The target is the XRE-family helix-turn-helix domain of a DNA-binding transcriptional regulator from Bacillaceae, and the binder is an antibody Fv, numbered sequentially along each chain.

Target: MNGTTVKAVRLYLGMTQREFADETGIGVSWLSQIENGRVEPSDRIRMAIAKIFEIDGEFIEVLERSKMLI

Starting design: VH: EVQLLESGGGLVQPGGSLRLSCAVSGISLSNFIMNWVRQAPGKGLEWIGIILTDGTAHYATWAKGRFTISRDNSKNTVYLQMNSLRAEDTAVYYCARLNPGSSSSEYSYLWGQGTLVTVSS VL: DIQMTQSPSSVSASVGDRVTITCQSSPSSSLLEVSWYQQKPGKAPKLLIYEDTTLHSGVPSRFSGSGSGTDFTLTISSLQPEDFATYYCGGFDYSTNIFTFGGGTKVEIK

This is the structural model for those sequences.
Amino acid sequence: MNGTTVKAVRLYLGMTQREFADETGIGVSWLSQIENGRVEPSDRIRMAIAKIFEIDGEFIEVLERSKMLI
Amino acid sequence: EVQLLESGGGLVQPGGSLRLSCAVSGISLSNFIMNWVRQAPGKGLEWIGIILTDGTAHYATWAKGRFTISRDNSKNTVYLQMNSLRAEDTAVYYCARLNPGSSSSEYSYLWGQGTLVTVSS
Amino acid sequence: DIQMTQSPSSVSASVGDRVTITCQSSPSSSLLEVSWYQQKPGKAPKLLIYEDTTLHSGVPSRFSGSGSGTDFTLTISSLQPEDFATYYCGGFDYSTNIFTFGGGTKVEIK
Repeated sequence: MNGTTVKAVRLYLGMTQREFADETGIGVSWLSQIENGRVEPSDRIRMAIAKIFEIDGEFIEVLERSKMLI
Repeated sequence: EVQLLESGGGLVQPGGSLRLSCAVSGISLSNFIMNWVRQAPGKGLEWIGIILTDGTAHYATWAKGRFTISRDNSKNTVYLQMNSLRAEDTAVYYCARLNPGSSSSEYSYLWGQGTLVTVSS
Repeated sequence: DIQMTQSPSSVSASVGDRVTITCQSSPSSSLLEVSWYQQKPGKAPKLLIYEDTTLHSGVPSRFSGSGSGTDFTLTISSLQPEDFATYYCGGFDYSTNIFTFGGGTKVEIK
């Protein structure tokens, strides 16, 4: 899971960075650094996201369609 | 290669102020977070704070209010402003890239040489 | 700020000994990540272990990190002459972006 995928998960859930930070416990400024590609999510960050969101086929399809709009 | 170089240390009287500089060479600072750490003579390491790429800074509770971290990406430099200095602030001050939380790039762990600040009347 | 209570403050040991150093975090945090550092006099600290258990590049395999939750351990399986140094744990809390060093452990020749 990279910063682009972290942002995609948050947007798929319809959350602001603050809301996602609150749900995952990740500091909002660190979340912003992850989404902008300035730092990579560590194992602890990936685990914190996995506790609140299960990546499935529906998400993957939505994500792939969103890439075609660019 | 990539180097961090602190400067601005010296002798200062109690109650005084001092601004330290961390000059970054070999890479553009705009993509990197930076930490300040100090070590009093014969004592342990003490983390001061971190500055993120957008200029947001976070501080150890003891440092808040007296110490301010800033960055000037056009000068490739990070600063530590220290105010209301006391004898216990006497230390070698380092800028550093610490692990964890950094990317896995080859520059994810790196220290400067340090600059000595002596607070004495 | 999360406190990192490191023990012992010093240990006297012989070459070949197993040395164990502990750090305890308070309060607990599921978003705390621990690293371990070695420092020799007059030099900047070297990174030994990051992400709790991962050995930094070039660090000998006699060093290992373990633990989770609030209790973290650095082990030197067979102490070598170059291992006499001061060791620090450091904890980064991803929820606050605060880093804290432990108080250090000086490893000395017996």

The Fv sits over the helix carrying target S29, W30 and Q33 and reaches the neighbouring loops. Heavy I33 and L52 and light F92, Y94 and N97 gather around W30. On one flank, heavy N31 and T53 hydrogen-bond to target R38 and Q33. On the other, light E33 hydrogen-bonds to target S42 and light D52 forms a salt bridge with target R44. Every structure and every effect on binding here comes from computation, not measurement.

## Candidate 1: light L32

With light L32D, the starting design is predicted to remain by far the better binder. This CDR-L1 leucine hydrogen-bonds to target R44 through its backbone. An aspartate might seem a natural partner for arginine, but the candidate has no reliable pose, so contacts cannot explain the loss.

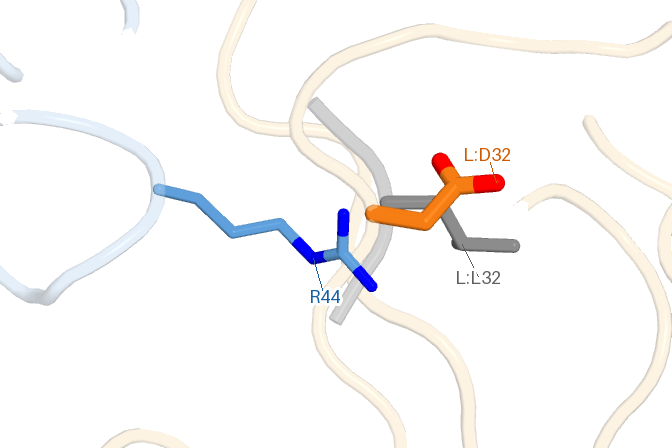
Light L32D overlaid on the earlier pose by target R44, with the old side chain gray, the new one orange and the target blue. These views use one predicted model apiece and draw its polar contacts as dashes; the text goes by what most predictions agree on, which may be fewer bonds.

## Candidate 2: heavy I33, light L32 and Y94

Heavy I33N with light L32I/Y94I strongly disfavors predicted binding. Heavy I33 lies against target W30, while light Y94 in CDR-L3 spans target W30, S42, R44 and I45. Losing the ring and making heavy 33 polar could both strip cover from W30, but the pose is uncertain and no single replacement can be blamed.

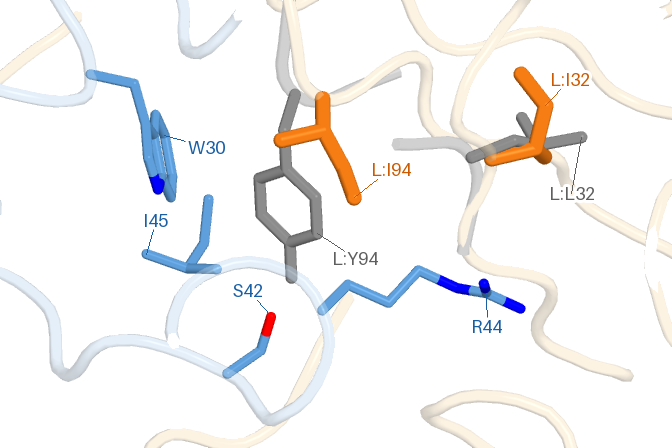
Light Y94I/L32I overlaid on the earlier pose, with target W30, S42, R44 and I45.

## Candidate 3: light N97

For light N97E, predicted binding rises sharply, giving a new running best. The CDR-L3 asparagine only rests on target W30. Glutamate also contacts G27 and S29, and hydrogen-bonds to the S29 side chain and the backbone of S29 and W30. These residues begin a helix, where exposed backbone NH groups welcome a carboxylate, so the longer side chain probably caps it.

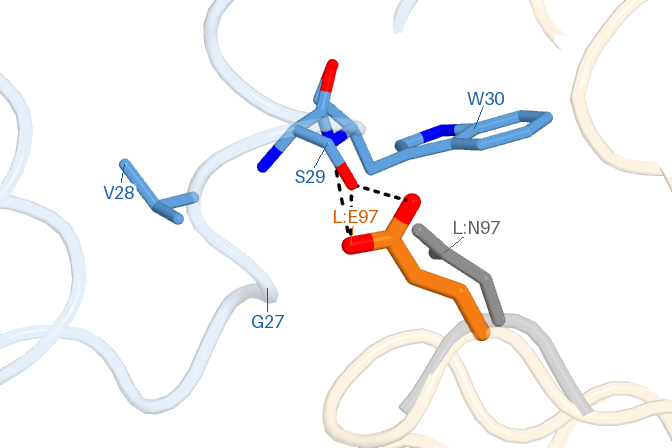
Light N97E with target G27, V28, S29 and W30.

## Candidate 4: heavy P100

Heavy P100R is expected to outperform the running best, and is carried forward. The CDR-H3 proline only grazes target W30, and the arginine lands near target R46, hardly an attraction. The gain may lie elsewhere: heavy N99 now meets W30, and the backbones of heavy S103 and light S30 bond to target E40 and R44, although light Y94 leaves R44. Removing proline may let the loop settle differently.

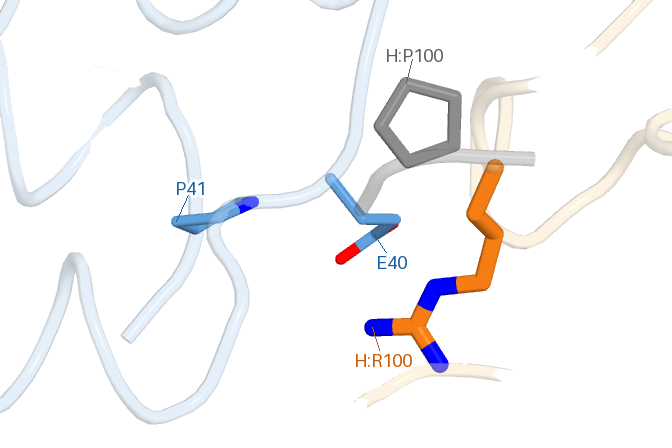
Heavy P100R near target E40 and P41, with the old binder overlaid on the new pose.

## Candidate 5: heavy R100, light L32 and E97

Heavy R100D with light L32I/E97Q weighs heavily against modelled binding. No dependable pose emerges. Glutamine would remove the charge at the S29 helix end, but the charge reversal in CDR-H3 and the branched residue in CDR-L1 could matter too.

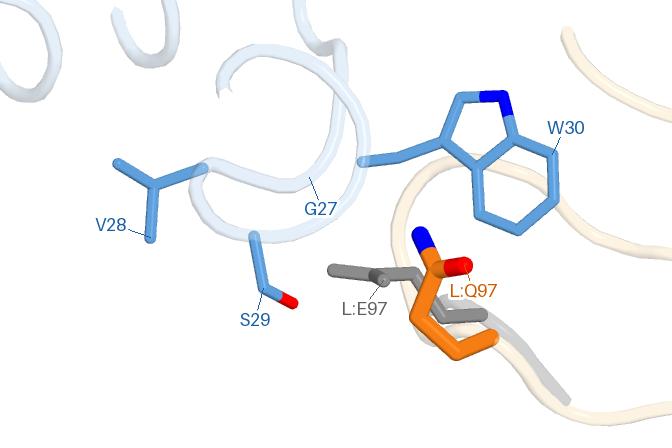
Light E97Q overlaid on the earlier pose, with target G27, V28, S29 and W30.

## Candidate 6: light S95

With light S95D, predicted binding goes down. The CDR-L3 serine skims target G25, I26 and G27. Aspartate presses on G25 without gaining a hydrogen bond, and the light S30 bond to target R44 disappears. This loop may offer a carboxylate little compensation for lost water.

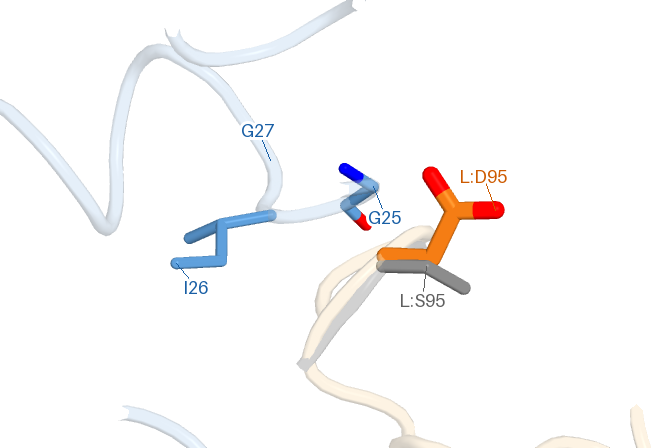
Light S95D beside target G25, I26 and G27.

## Candidate 7: heavy S105

Heavy S105G is predicted to roughly match the running best, which stays in place. Neither residue at this CDR-H3 position makes lasting contact with the target, consistent with a neutral result.

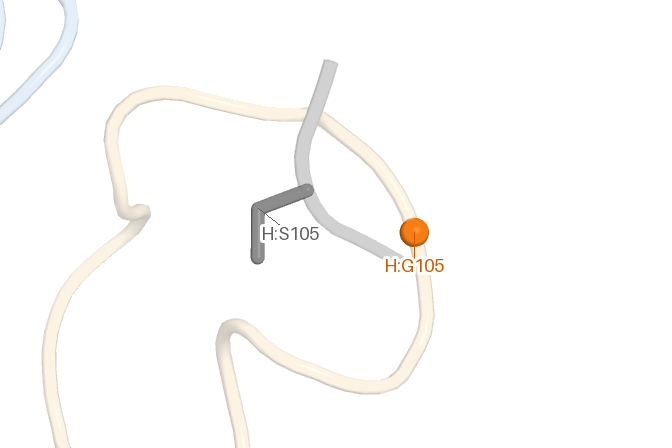
Heavy S105G, with the old binder overlaid on the new pose and no target residue close enough to draw.

## Candidate 8: heavy F32 and T56, light E33

Heavy F32L/T56V with light E33D favors computed binding, and all three are kept. Heavy 32 stays off the target, and heavy 56 only brushes target S29 either way. Light D33 in CDR-L1 keeps the hydrogen bond to target S42 and turns simple contact with R44 into a salt bridge. Heavy R100 also gains a bond to the target P41 backbone. The shorter acid is a plausible contributor, though it is not tested alone.

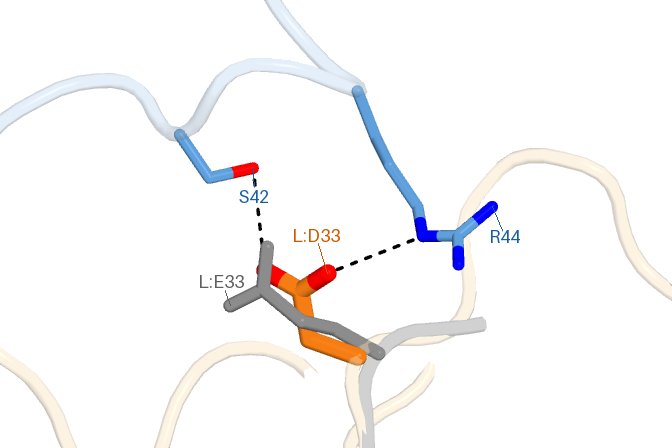
Light E33D with target S42 and R44.

## Candidate 9: heavy L52 and S103, light E51

For heavy L52Q/S103Y with light E51Y, predicted binding falls steeply. Heavy Q52 in CDR-H2 still touches target S29 and Q33 but loses W30, and heavy Y103 gives up the serine's hydrogen bonds to target E40. Light Y51 and heavy R100 pick up E40, by a hydrogen bond and a salt bridge, yet apparently cannot make up the difference.

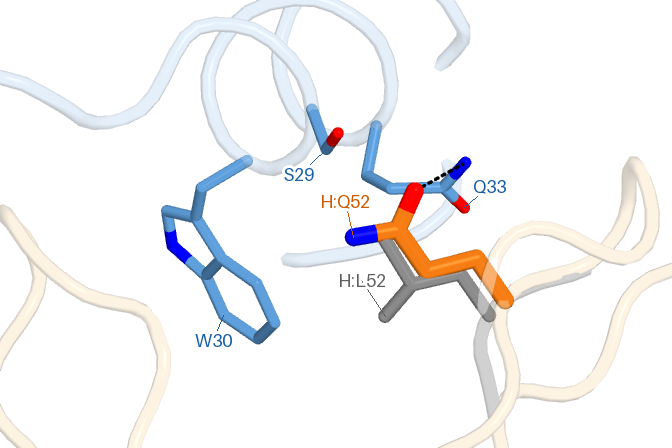
Heavy L52Q with target S29, W30 and Q33.

## Candidate 10: heavy N31 and S102, light F92

Against heavy N31Y/S102H with light F92I, the running best is expected to remain the better binder. Heavy Y31 in CDR-H1 loses the hydrogen bond to target R38, while heavy 102 stays marginal. Light I92 in CDR-L3 no longer reaches target W30, and heavy L52 and N99 lose it too. Either flank bond or core packing could account for the decline.

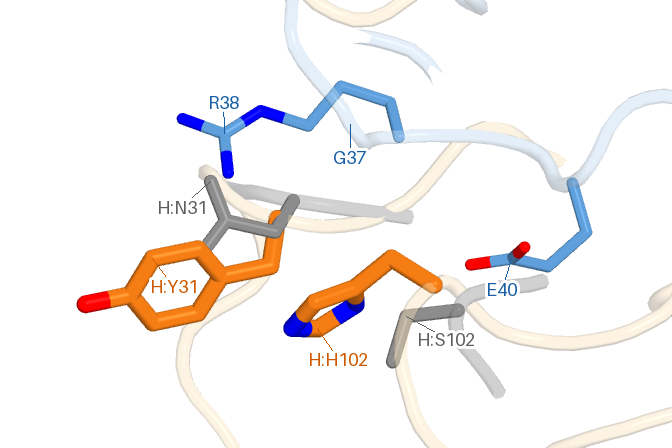
Heavy S102H/N31Y near target G37, R38 and E40.

## Candidate 11: heavy D54 and H58, light F92

Heavy D54N/H58S with light F92W strongly disfavors binding in the prediction. Light W92 still meets target W30, and heavy 54 remains at the fringe of Q33. In CDR-H2, heavy S58 loses the histidine's hydrogen bond to target S29, and farther away heavy S103 lets go of E40. Keeping an aromatic at light 92 is not enough in this combination.

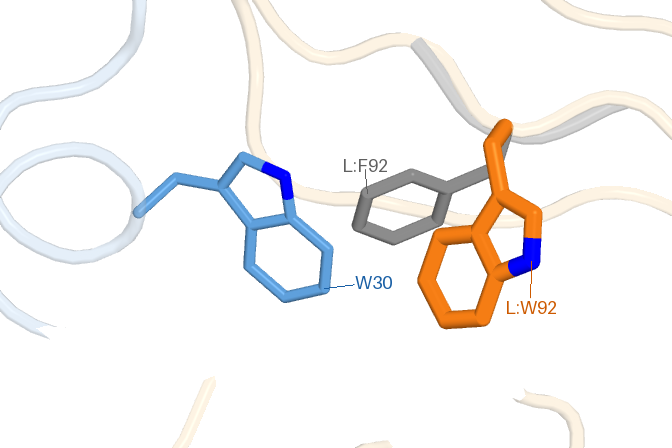
Light F92W with target W30.

## Candidate 12: light F92

With light F92V, predicted binding drops sharply. Valine falls short of target W30, and heavy L52 and N99 again lose their contacts with it, as with isoleucine here. This replacement stands alone, suggesting that the phenylalanine ring organizes a pocket shared by both chains.

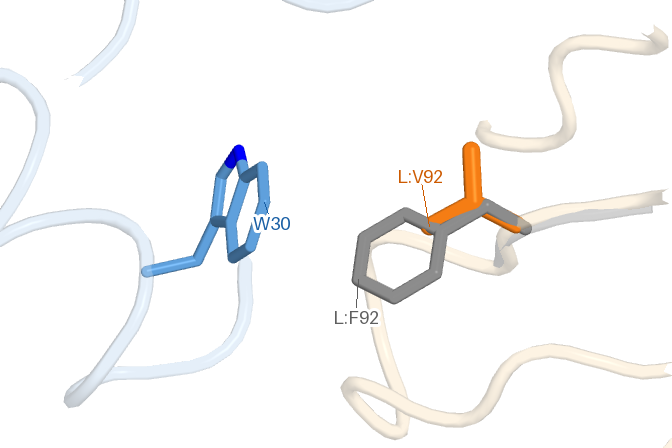
Light F92V with target W30.

## Candidate 13: heavy L52 and S103, light S30

Heavy L52S/S103E with light S30P is predicted to bind less well than the running best. Heavy S52 keeps only target Q33, losing S29 and W30. Heavy E103 abandons target E40, perhaps through repulsion, and the heavy G101 backbone bond to E40 goes too. Light 30 barely reaches target R44 in either form. The individual costs cannot be separated.

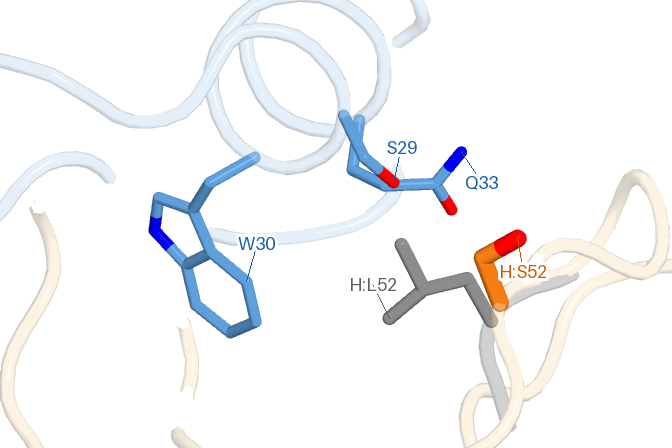
Heavy L52S with target S29, W30 and Q33.

## Candidate 14: light L32

Light L32S disfavors modelled binding. Its backbone bond to target R44 survives, but light L31 loses target I26 and heavy H58 loses S29. Since aspartate also fares poorly here, the leucine side chain may support the shape of CDR-L1.

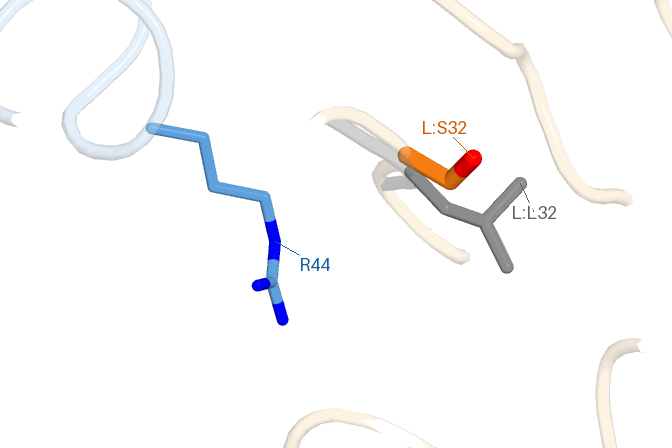
Light L32S with target R44.

## Candidate 15: light E97

For light E97F, predicted binding goes far down, with no trustworthy pose. Phenylalanine cannot accept the glutamate's hydrogen bonds from target S29 and W30, which fits a need for polar capping here more than extra aromatic surface.

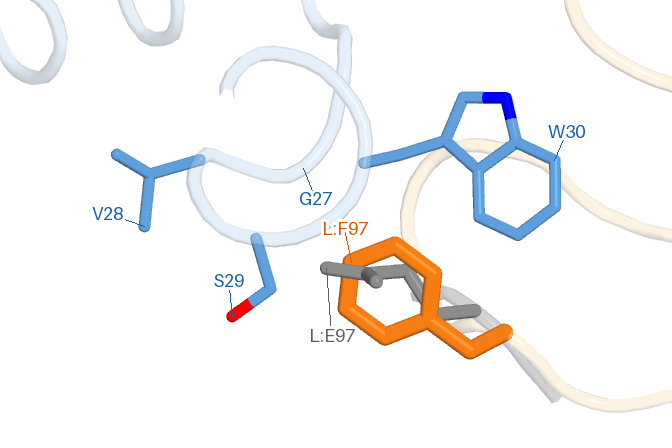
Light E97F overlaid on the earlier pose, with target G27, V28, S29 and W30.

## Candidate 16: heavy R100

With heavy R100D, the running best is again predicted to bind better. Aspartate removes the like-charge pairing with target R46, but loses the arginine's contact with E40 and bond to the P41 backbone. Heavy N99 also leaves target W30. Reach and hydrogen-bond donation seem to outweigh the nearby positive charge.

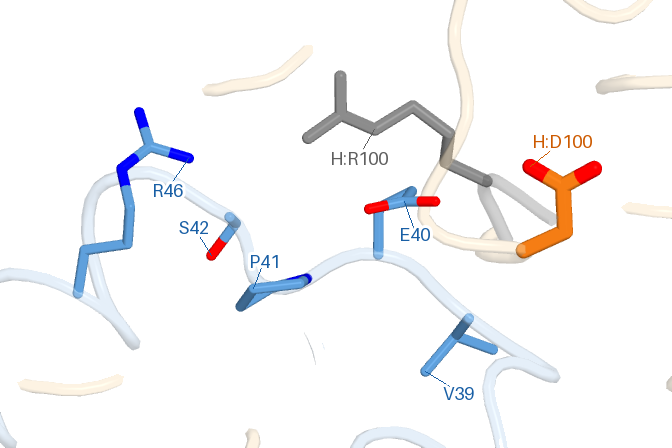
Heavy R100D with target V39, E40, P41, S42 and R46.

## What the target wants

The overall best is candidate 8, carrying heavy F32L/T56V/P100R and light E33D/N97E. Its modelled interface is confident, and it is predicted to bind far better than the start.

Final design: VH: EVQLLESGGGLVQPGGSLRLSCAVSGISLSNLIMNWVRQAPGKGLEWIGIILTDGVAHYATWAKGRFTISRDNSKNTVYLQMNSLRAEDTAVYYCARLNRGSSSSEYSYLWGQGTLVTVSS VL: DIQMTQSPSSVSASVGDRVTITCQSSPSSSLLDVSWYQQKPGKAPKLLIYEDTTLHSGVPSRFSGSGSGTDFTLTISSLQPEDFATYYCGGFDYSTEIFTFGGGTKVEIK

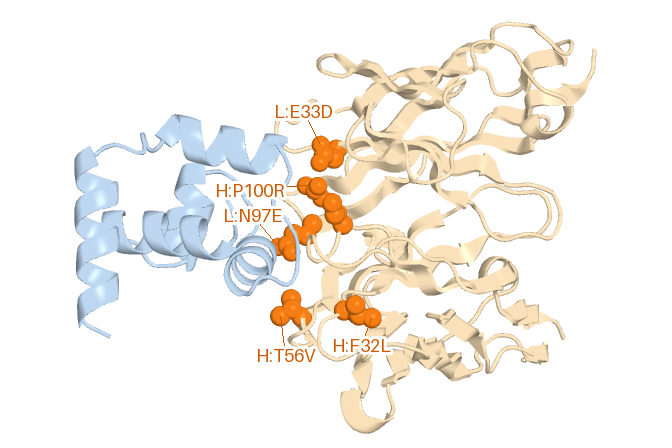
The final complex, with the target pale blue, the binder pale orange and side chains that differ from the start as orange spheres.

The predictions favor enclosing target W30 with aromatic light F92 and Y94 and aliphatic heavy I33 and L52, with F92 the most directly tested. They favor glutamate at light 97 for the S29 helix end, arginine at heavy 100 along target E40 and P41, and leucine at light 32. With less certainty, they support acids at light 33 and 52 facing target R44, and hydrogen-bonding heavy N31, H58 and S103 against target R38, S29 and E40 respectively.

They argue against shrinking the side chains around W30, placing a hydrophobic ring at light 97, or making light 32 small and polar. Acids are not welcome everywhere: aspartate at light 32, light 95 or heavy 100 lowers predicted binding, even where a target arginine lies nearby.